# Computational notebook: a minibinder against a DnaA C-terminal domain

The target was the C-terminal domain of a chromosomal replication initiator protein, DnaA, from a marine sediment metagenome. In bacteria, this domain helps start chromosome replication by binding DNA.

Target sequence: MNRSFSKFVARLDKIRLRQVLEKRALKRHVSLRELYEGPDLAPSIVAARRDVYTWLLGEGKGLREIARLFDRAPSGVSKLTQKNSVRKKARRRRAS

The site ran from R18 to E37 of the target. One helix offered R18, Q19, E22, K23, L26 and K27; a short loop carried H29, V30 and S31; the next helix supplied R33, E34 and E37. It was a strongly charged surface with one clear greasy spot, L26.

The binder was a 63-residue minibinder.

Starting design: SIPSLSSREKRRIKRPIRRIMHPLIDIFVEYDDANGGRDTEITDELLTLIRRLHDLLDEVDAA

Co-folded model of the target and the binder:
């Protein structure tokens, strides 16, 4: 039986982030399990991860800290949160 | 001895569970946004139900 997700949840519980991250993922209809170990190419999961990593950066977590929390490489976190990886912004809708 | 579920049987069981879960998530998100993200008794109960439905889907996958 794979124990990696249970350990992830325990890490989140220790720093009291489980519920807030779960809520943010649910805005994309993504479960906490899917956020942690869901397919890398699923658009909703990518979007949920981007939202969560961006929020954690805004809360003062570093890229390496976030990567360790999710058992991912720091480059995987930075790729989703950097400006050059951001899709076309909502500013286009405002400009029309 | 104990028979396992086929992929077709798993899909048949999971589909109605998802149909219950998705509107519940929408309701949760609406009320959580209305409360400014603060935990309330109603939103805590909704989240508990959503977690139980996700756990049930996981159990079906493991069956």
């Amino acid at each position: 039986m794979n124990r990696s997700f249970s350990k992830f949840v325990a890490r989140l519980d220790k720093i009291r982030l489980r519920q807030v991250l779960e809520k943010r993922a649910l805005k994309r209809h993504v479960s906490l399990r899917e956020l942690y170990e869901g397919p890398d190419l699923a658009p909703s999961i990518v979007a949920a991860r981007r939202d969560v990593y961006t929020w954690l950066l805004g809360e003062g977590k570093g890229l390496r800290e976030i990567a360790r929390l999710f058992d991912r490489a720091p480059s995987g976190v930075s790729k989703l949160t950097q400006k050059n990886s951001v899709r076309k912004k909502a500013r286009r809708r405002r400009a029309s | 001895s104990i028979p396992s579920l086929s992929s077709r049987e798993k899909r048949r069981i999971k589909r109605p569970i998802r149909r219950i879960m998705h509107p519940l998530i929408d309701i949760f998100v609406e009320y959580d946004d209305a409360n400014g993200g603060r935990d309330t008794e109603i939103t805590d109960e909704l989240l508990t139900l959503i977690r139980r439905l996700h756990d049930l889907l996981d159990e079906v996958d493991a069956a």

Two binder helices, joined by a loop, faced the site. On helix 1, H22 and I25 packed against target H29, I25 and F28 reached target L26, D26 hydrogen-bonded to target H29, V29 lay against target K27, and D32 paired with target K23. In the loop, the backbone of G37 hydrogen-bonded to target K23, while D39 contacted target Q19 and K23. On helix 2, L47 and R51 met target E22, I50 met target L26, H54 met target S31, and D58 formed a salt bridge with target R33.

All structures, and the direction of every change in binding, were computed; no experiment has confirmed them. Each candidate was compared with the current lead, which at the outset was the starting design.

## 1. H22M + R51M

The first candidate carried the substitutions H22M and R51M, and it was far inferior to the current lead by the score. The starting design therefore stayed in place. Binder H22 had packed on target H29, while binder R51 had a salt bridge with target E22 and a hydrogen bond to target Q19, despite sitting near the like-charged target R18. The model could not settle on a pose for the double variant, so its new contacts are unknown. Methionine has no charge with which to answer E22, a likely part of the loss, but the two changes were not separated.

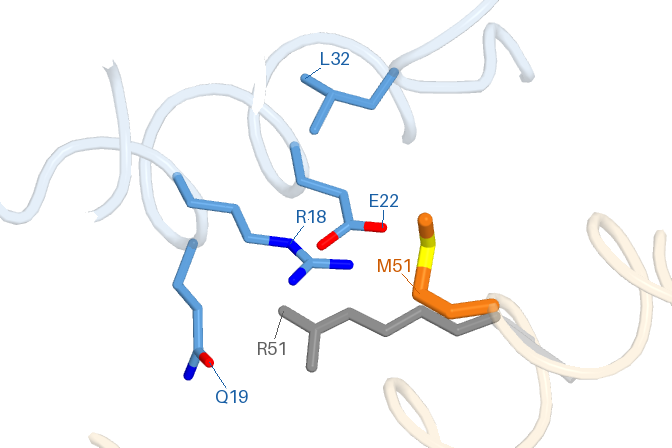
R51M laid onto the earlier design's pose, with the old side chain in gray, the new one in orange and target residues R18, Q19, E22 and L32 in blue. The close-ups each come from a single predicted structure, whose polar contacts are dashed; the text counts only contacts that most of the models share.

## 2. I25M + R51M

I25M and R51M came next, and again the score was far inferior; the lead did not change. Binder I25 had packed on target L26 and H29, and binder R51 had held its charged contact with target E22. No dependable placement emerged for the variant. The lost charge at position 51 may have contributed, since methionine at position 25 is at least still greasy. That remains an inference, because both residues changed together.

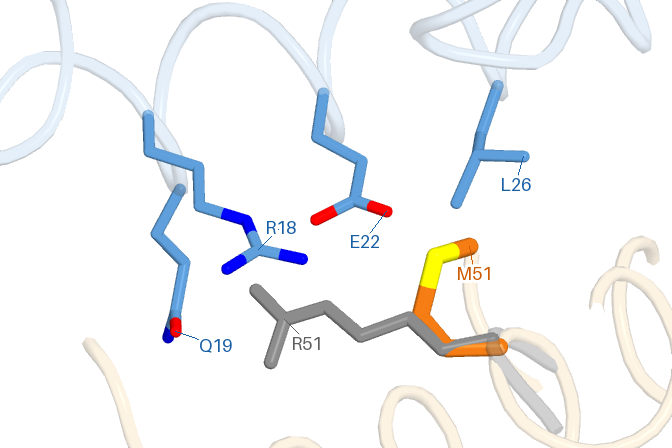
R51M laid onto the earlier design's pose, near target residues R18, Q19, E22 and L26.

## 3. V29A + R51E

With V29A and R51E, the candidate scored far inferior to the current lead and was set aside. Binder V29 had rested against target K27, and alanine offers a smaller surface there. At position 51, the substitution replaced a positive side chain with a negative one opposite the negative target E22, where repulsion would be expected. The predicted pose was too uncertain to show what either new residue did, and the shares of the two changes cannot be told apart.

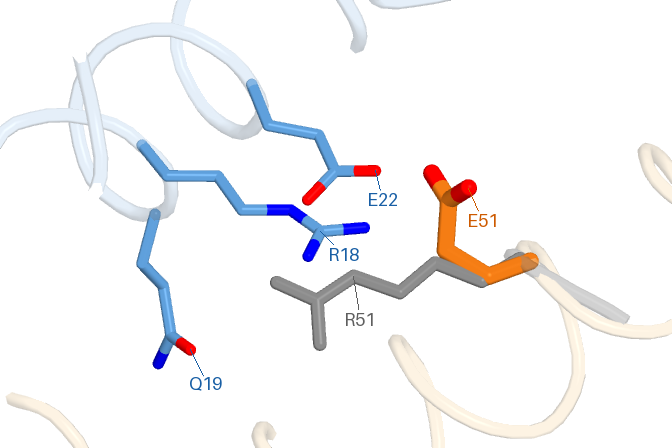
R51E laid onto the earlier design's pose, near target residues R18, Q19 and E22.

## 4. D39K + R51L

The pair D39K and R51L was also far inferior by the score, leaving the starting design as lead. Binder D39, in the loop, had hydrogen-bonded to target Q19 and formed a salt bridge with target K23. Lysine would bring a positive charge towards that positive residue, while leucine at position 51 could not pair with target E22. Both swaps plausibly worked against the local charges, but with no trustworthy pose and no single variant, the blame cannot be divided.

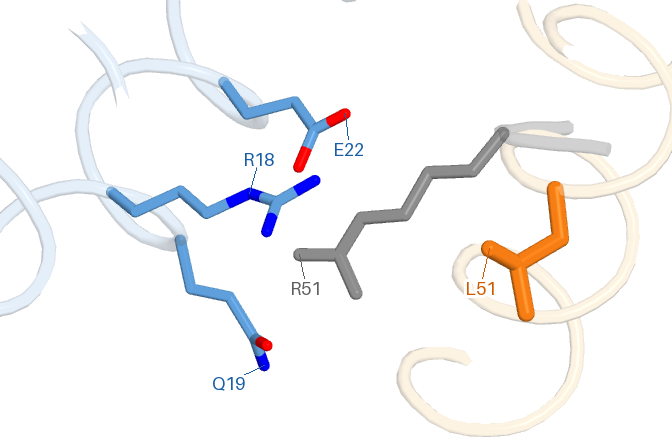
R51L laid onto the earlier design's pose, near target residues R18, Q19 and E22.

## 5. I25G

I25G was tested alone, and the candidate proved far inferior by the score. The lead was kept. Binder I25 sat on helix 1 and packed on target L26 and H29. Glycine has no side chain to fill that space, and it also tends to loosen helices; either effect could explain the drop. The model gave no reliable pose, but here the loss belonged to one substitution.

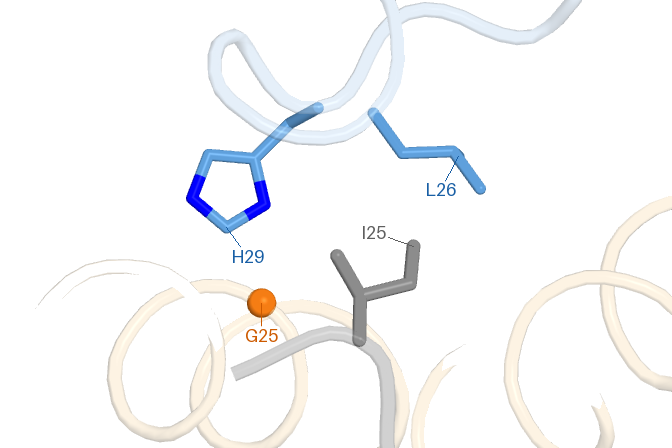
I25G at the interface, near target residues L26 and H29.

## 6. I50L + D58E

I50L and D58E together gave a far inferior score, so nothing was carried forward. Both were conservative changes on helix 2. Binder I50 had packed on target L26, and leucine is similarly greasy; binder D58 had bridged to target R33, and glutamate keeps the negative charge. The variant's pose was left unresolved, and the earlier contacts do not explain so large a loss. Nor can it be assigned to either position.

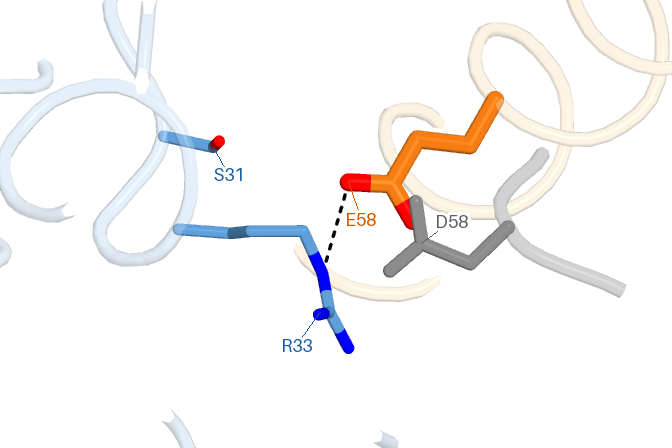
D58E near target residues S31 and R33.

## 7. H22D + H54F

The candidate with H22D and H54F was far superior to the current lead by the score, and it became the new lead. Binder D22 kept the packing on target H29 and added a hydrogen bond to it. Binder F54 kept the contact with target S31 that H54 had made and extended to target L26. Elsewhere, the side chain of binder R18 gained a hydrogen bond to the backbone of target H29. Phenylalanine's greasy ring suits L26, a reasonable partial explanation, though the pair was tested only as a pair.

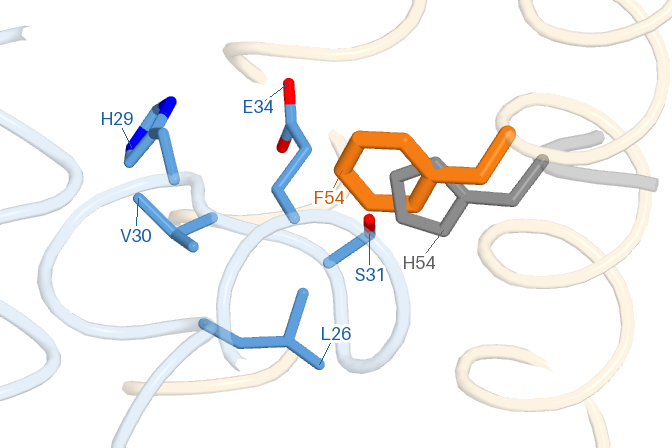
H54F near target residues L26, H29, V30, S31 and E34.

## 8. D32E + D58Y

D32E and D58Y, added to the new lead, left the score about level, and the lead was retained. Binder E32 preserved both the packing and the salt bridge with target K23, as expected of another acid. Binder Y58 gave up the salt bridge with target R33 but packed on that residue instead. Two contacts disappeared elsewhere: the salt bridge from binder D33 to target K27 and the backbone hydrogen bond from binder G37 to target K23. Gains and losses may have balanced, but the contacts do not prove it.

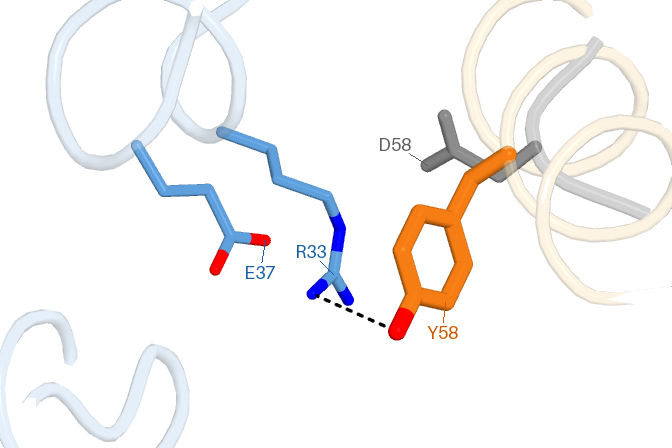
D58Y near target residues R33 and E37.

## 9. F28V + G37D

F28V plus G37D turned out far inferior by the score, and the lead stood. Binder F28 had packed on target K23 and L26; valine, a much smaller residue, kept no lasting contact with the target. The backbone hydrogen bond from position 37 to target K23 also vanished. Binder V29 newly touched target L26, but binder I50 lost its contact there, and binder D39 lost its hydrogen bond to target Q19. The smaller side chain at position 28 probably left space unfilled, although G37D may share responsibility.

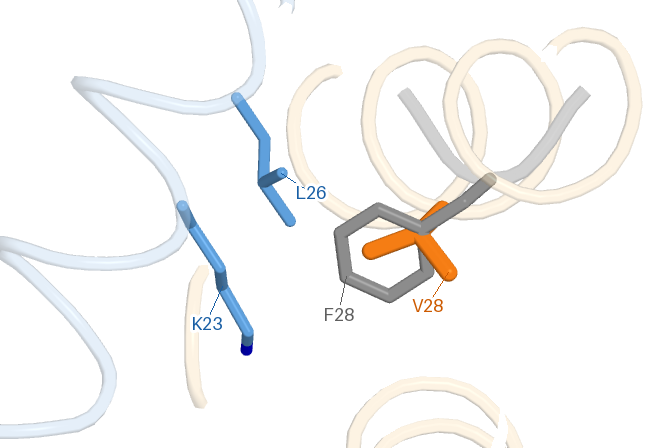
F28V near target residues K23 and L26.

## 10. D22L

Changing D22 to leucine made almost no difference to the score, so D22 remained in the lead. Binder L22 still packed on target H29 but lost the hydrogen bond that D22 had made. The hydrogen bond from binder R18 to the backbone of target H29 went as well. Leucine's greasier surface may have compensated for the missing polar contacts. On this evidence, the acid at position 22 was acceptable rather than essential.

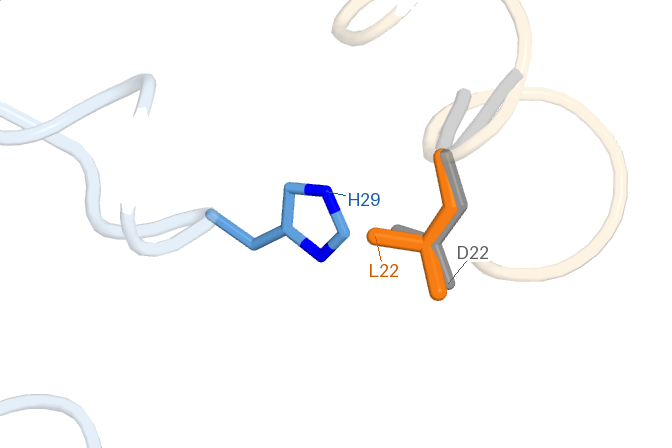
D22L beside target residue H29.

## 11. D58H

D58H, a lone substitution, was superior by the score, a plain gain, and the candidate took over as lead. Binder D58 had formed a salt bridge with target R33; H58 packed on the same residue instead. Binder I50 lost its contact with target L26 in the process. Histidine's flat ring can rest against arginine's long side chain, but tyrosine had also packed there without a gain, in a candidate that included D32E. The contacts alone therefore do not explain the improvement.

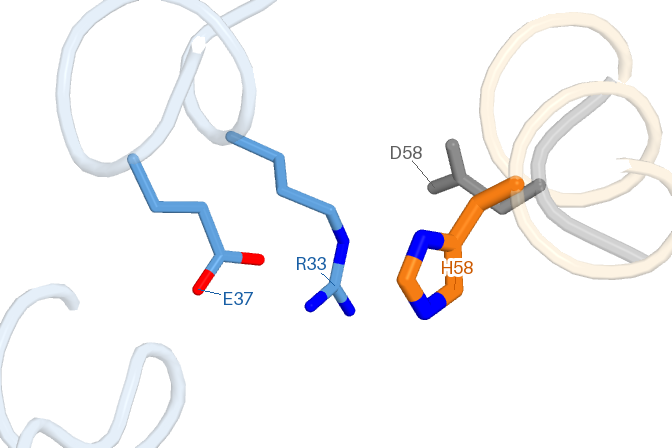
D58H near target residues R33 and E37.

## 12. D55E

D55E on the updated lead scored about the same, and it was not adopted. Binder D55 had made no steady contact with the target. The longer glutamate formed a salt bridge with target R33, a sensible pairing of opposite charges. Yet the added contact brought no clear predicted benefit, perhaps because it lay near the edge of what R33 already shared with H58.

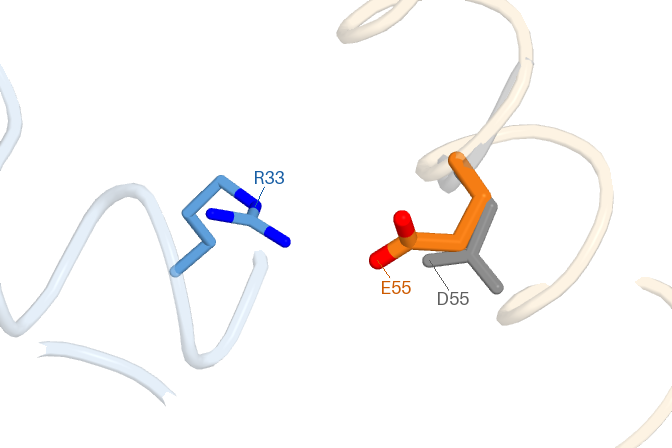
D55E near target residue R33.

## 13. D26Y

D26Y was inferior by the score, a plain loss rather than a large one, and the lead held. Binder D26 had hydrogen-bonded to target H29. Tyrosine, bulkier and uncharged, made no steady contact with the target, and the salt bridge between binder R18 and target E34 was lost too. The small acid thus appeared to suit this position better than a large ring.

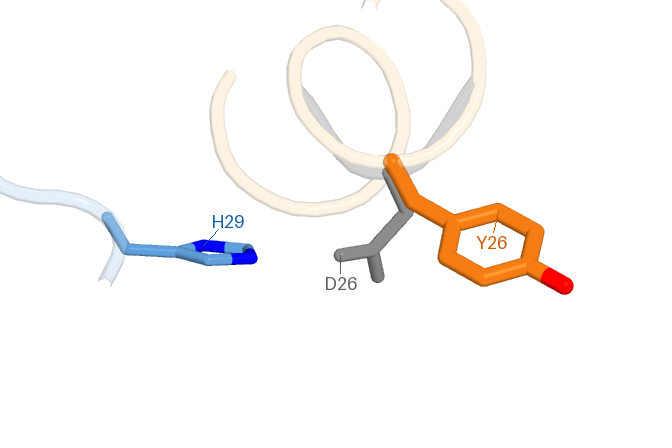
D26Y near target residue H29.

## 14. I20V + D55E

I20V and D55E produced no meaningful change in score, and the lead was left alone. Neither binder I20 nor binder D55 had touched the target steadily, and neither replacement did so. This time E55 did not form the salt bridge with target R33 seen when it was tested alone, so that contact looked unreliable. With the interface otherwise undisturbed, a level result was unsurprising.

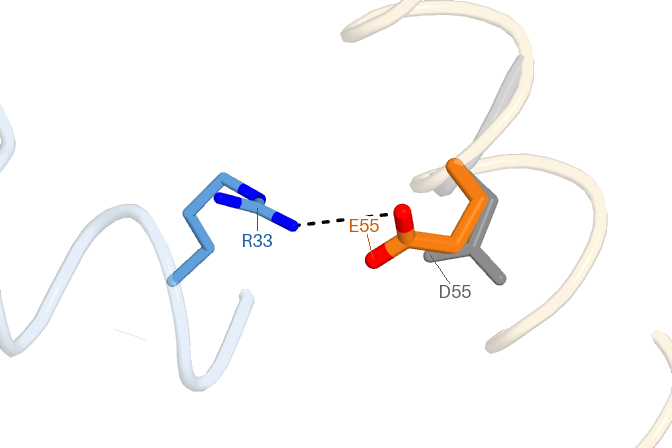
D55E near target residue R33.

## 15. R18N + R51L

R18N and R51L made a candidate far inferior by the score, and neither was kept. Binder R18 had formed a salt bridge with target E34, and binder R51 had formed one with target E22. Asparagine and leucine carry no charge, so neither could replace those pairings. That is a plausible reason for the collapse, but the model found no firm pose, and the two losses were not tested separately.

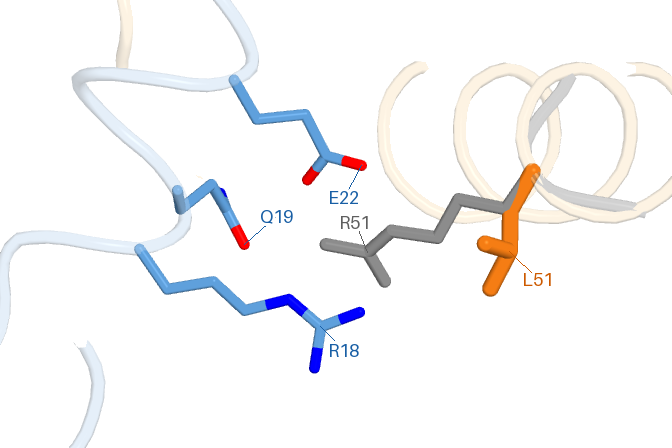
R51L laid onto the earlier design's pose, near target residues R18, Q19 and E22.

## 16. D22E + D32R

D22E and D32R together were far inferior by the score; the lead was unchanged. Binder D22 had hydrogen-bonded to and packed on target H29, while binder D32 had paired with target K23. Glutamate kept the acid at position 22, but arginine at position 32 set positive against positive K23. That clash of charge is the likelier problem, especially as D32E had been tolerated earlier, though the pose was unresolved and the pair was never split.

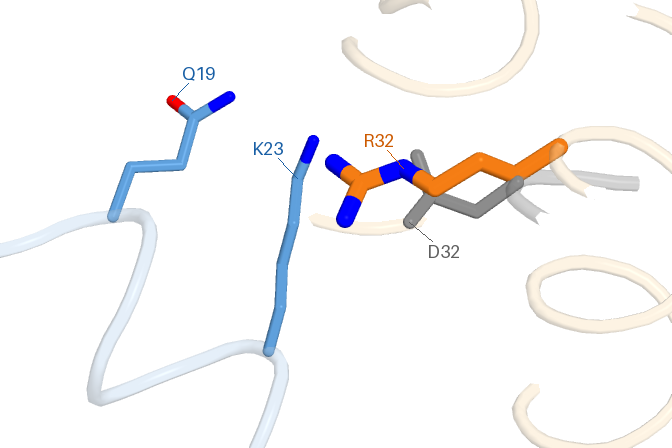
D32R laid onto the earlier design's pose, near target residues Q19 and K23.

## The final design

The overall best was the lead from candidate 11, the starting design with H22D, H54F and D58H. It was far superior to the start by the score, and its predicted interface was confident.

Final sequence: SIPSLSSREKRRIKRPIRRIMDPLIDIFVEYDDANGGRDTEITDELLTLIRRLFDLLHEVDAA

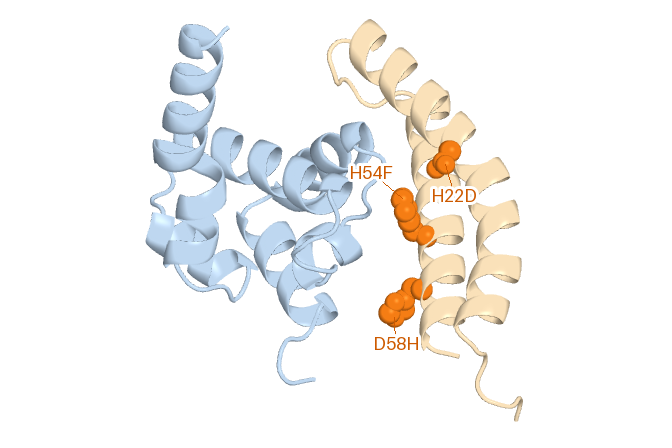
The whole final complex, with the target in pale blue, the binder in pale orange and the side chains at H22D, H54F and D58H as orange spheres.

## What this target wants from a binder

The predictions favored a greasy center within a ring of matched charges. Around target L26, binder positions 25, 28 and 54 carried the core. Position 25 needed a real side chain, as glycine alone was ruinous by the score. Position 28 seemed to want a large aromatic residue, although valine was tried only alongside G37D. Phenylalanine at position 54 looked favorable, but its gain came jointly with H22D.

Acids suited the positions facing target K23 and H29. Aspartate or glutamate at position 32 kept the salt bridge with K23, while arginine there appeared in a failed pair. Aspartate at position 26 was preferable to tyrosine. Position 22 was more forgiving, with aspartate and leucine nearly equal.

Arginine at position 51 answered target E22. Every candidate replacing it with methionine, leucine or glutamate fell far behind, but always with a second substitution, so its importance is strongly suggested rather than isolated. The same caution applies to arginine at position 18, opposite target E34. Near target R33, histidine at position 58 was favored over aspartate, for reasons the contacts left open, while extending the acid at position 55 brought nothing.

The predictions therefore advise against emptying the L26 pocket, placing positive side chains against K23, or giving up the positive charge opposite E22. They also suggest that an extra contact is no guarantee of a better predicted binder.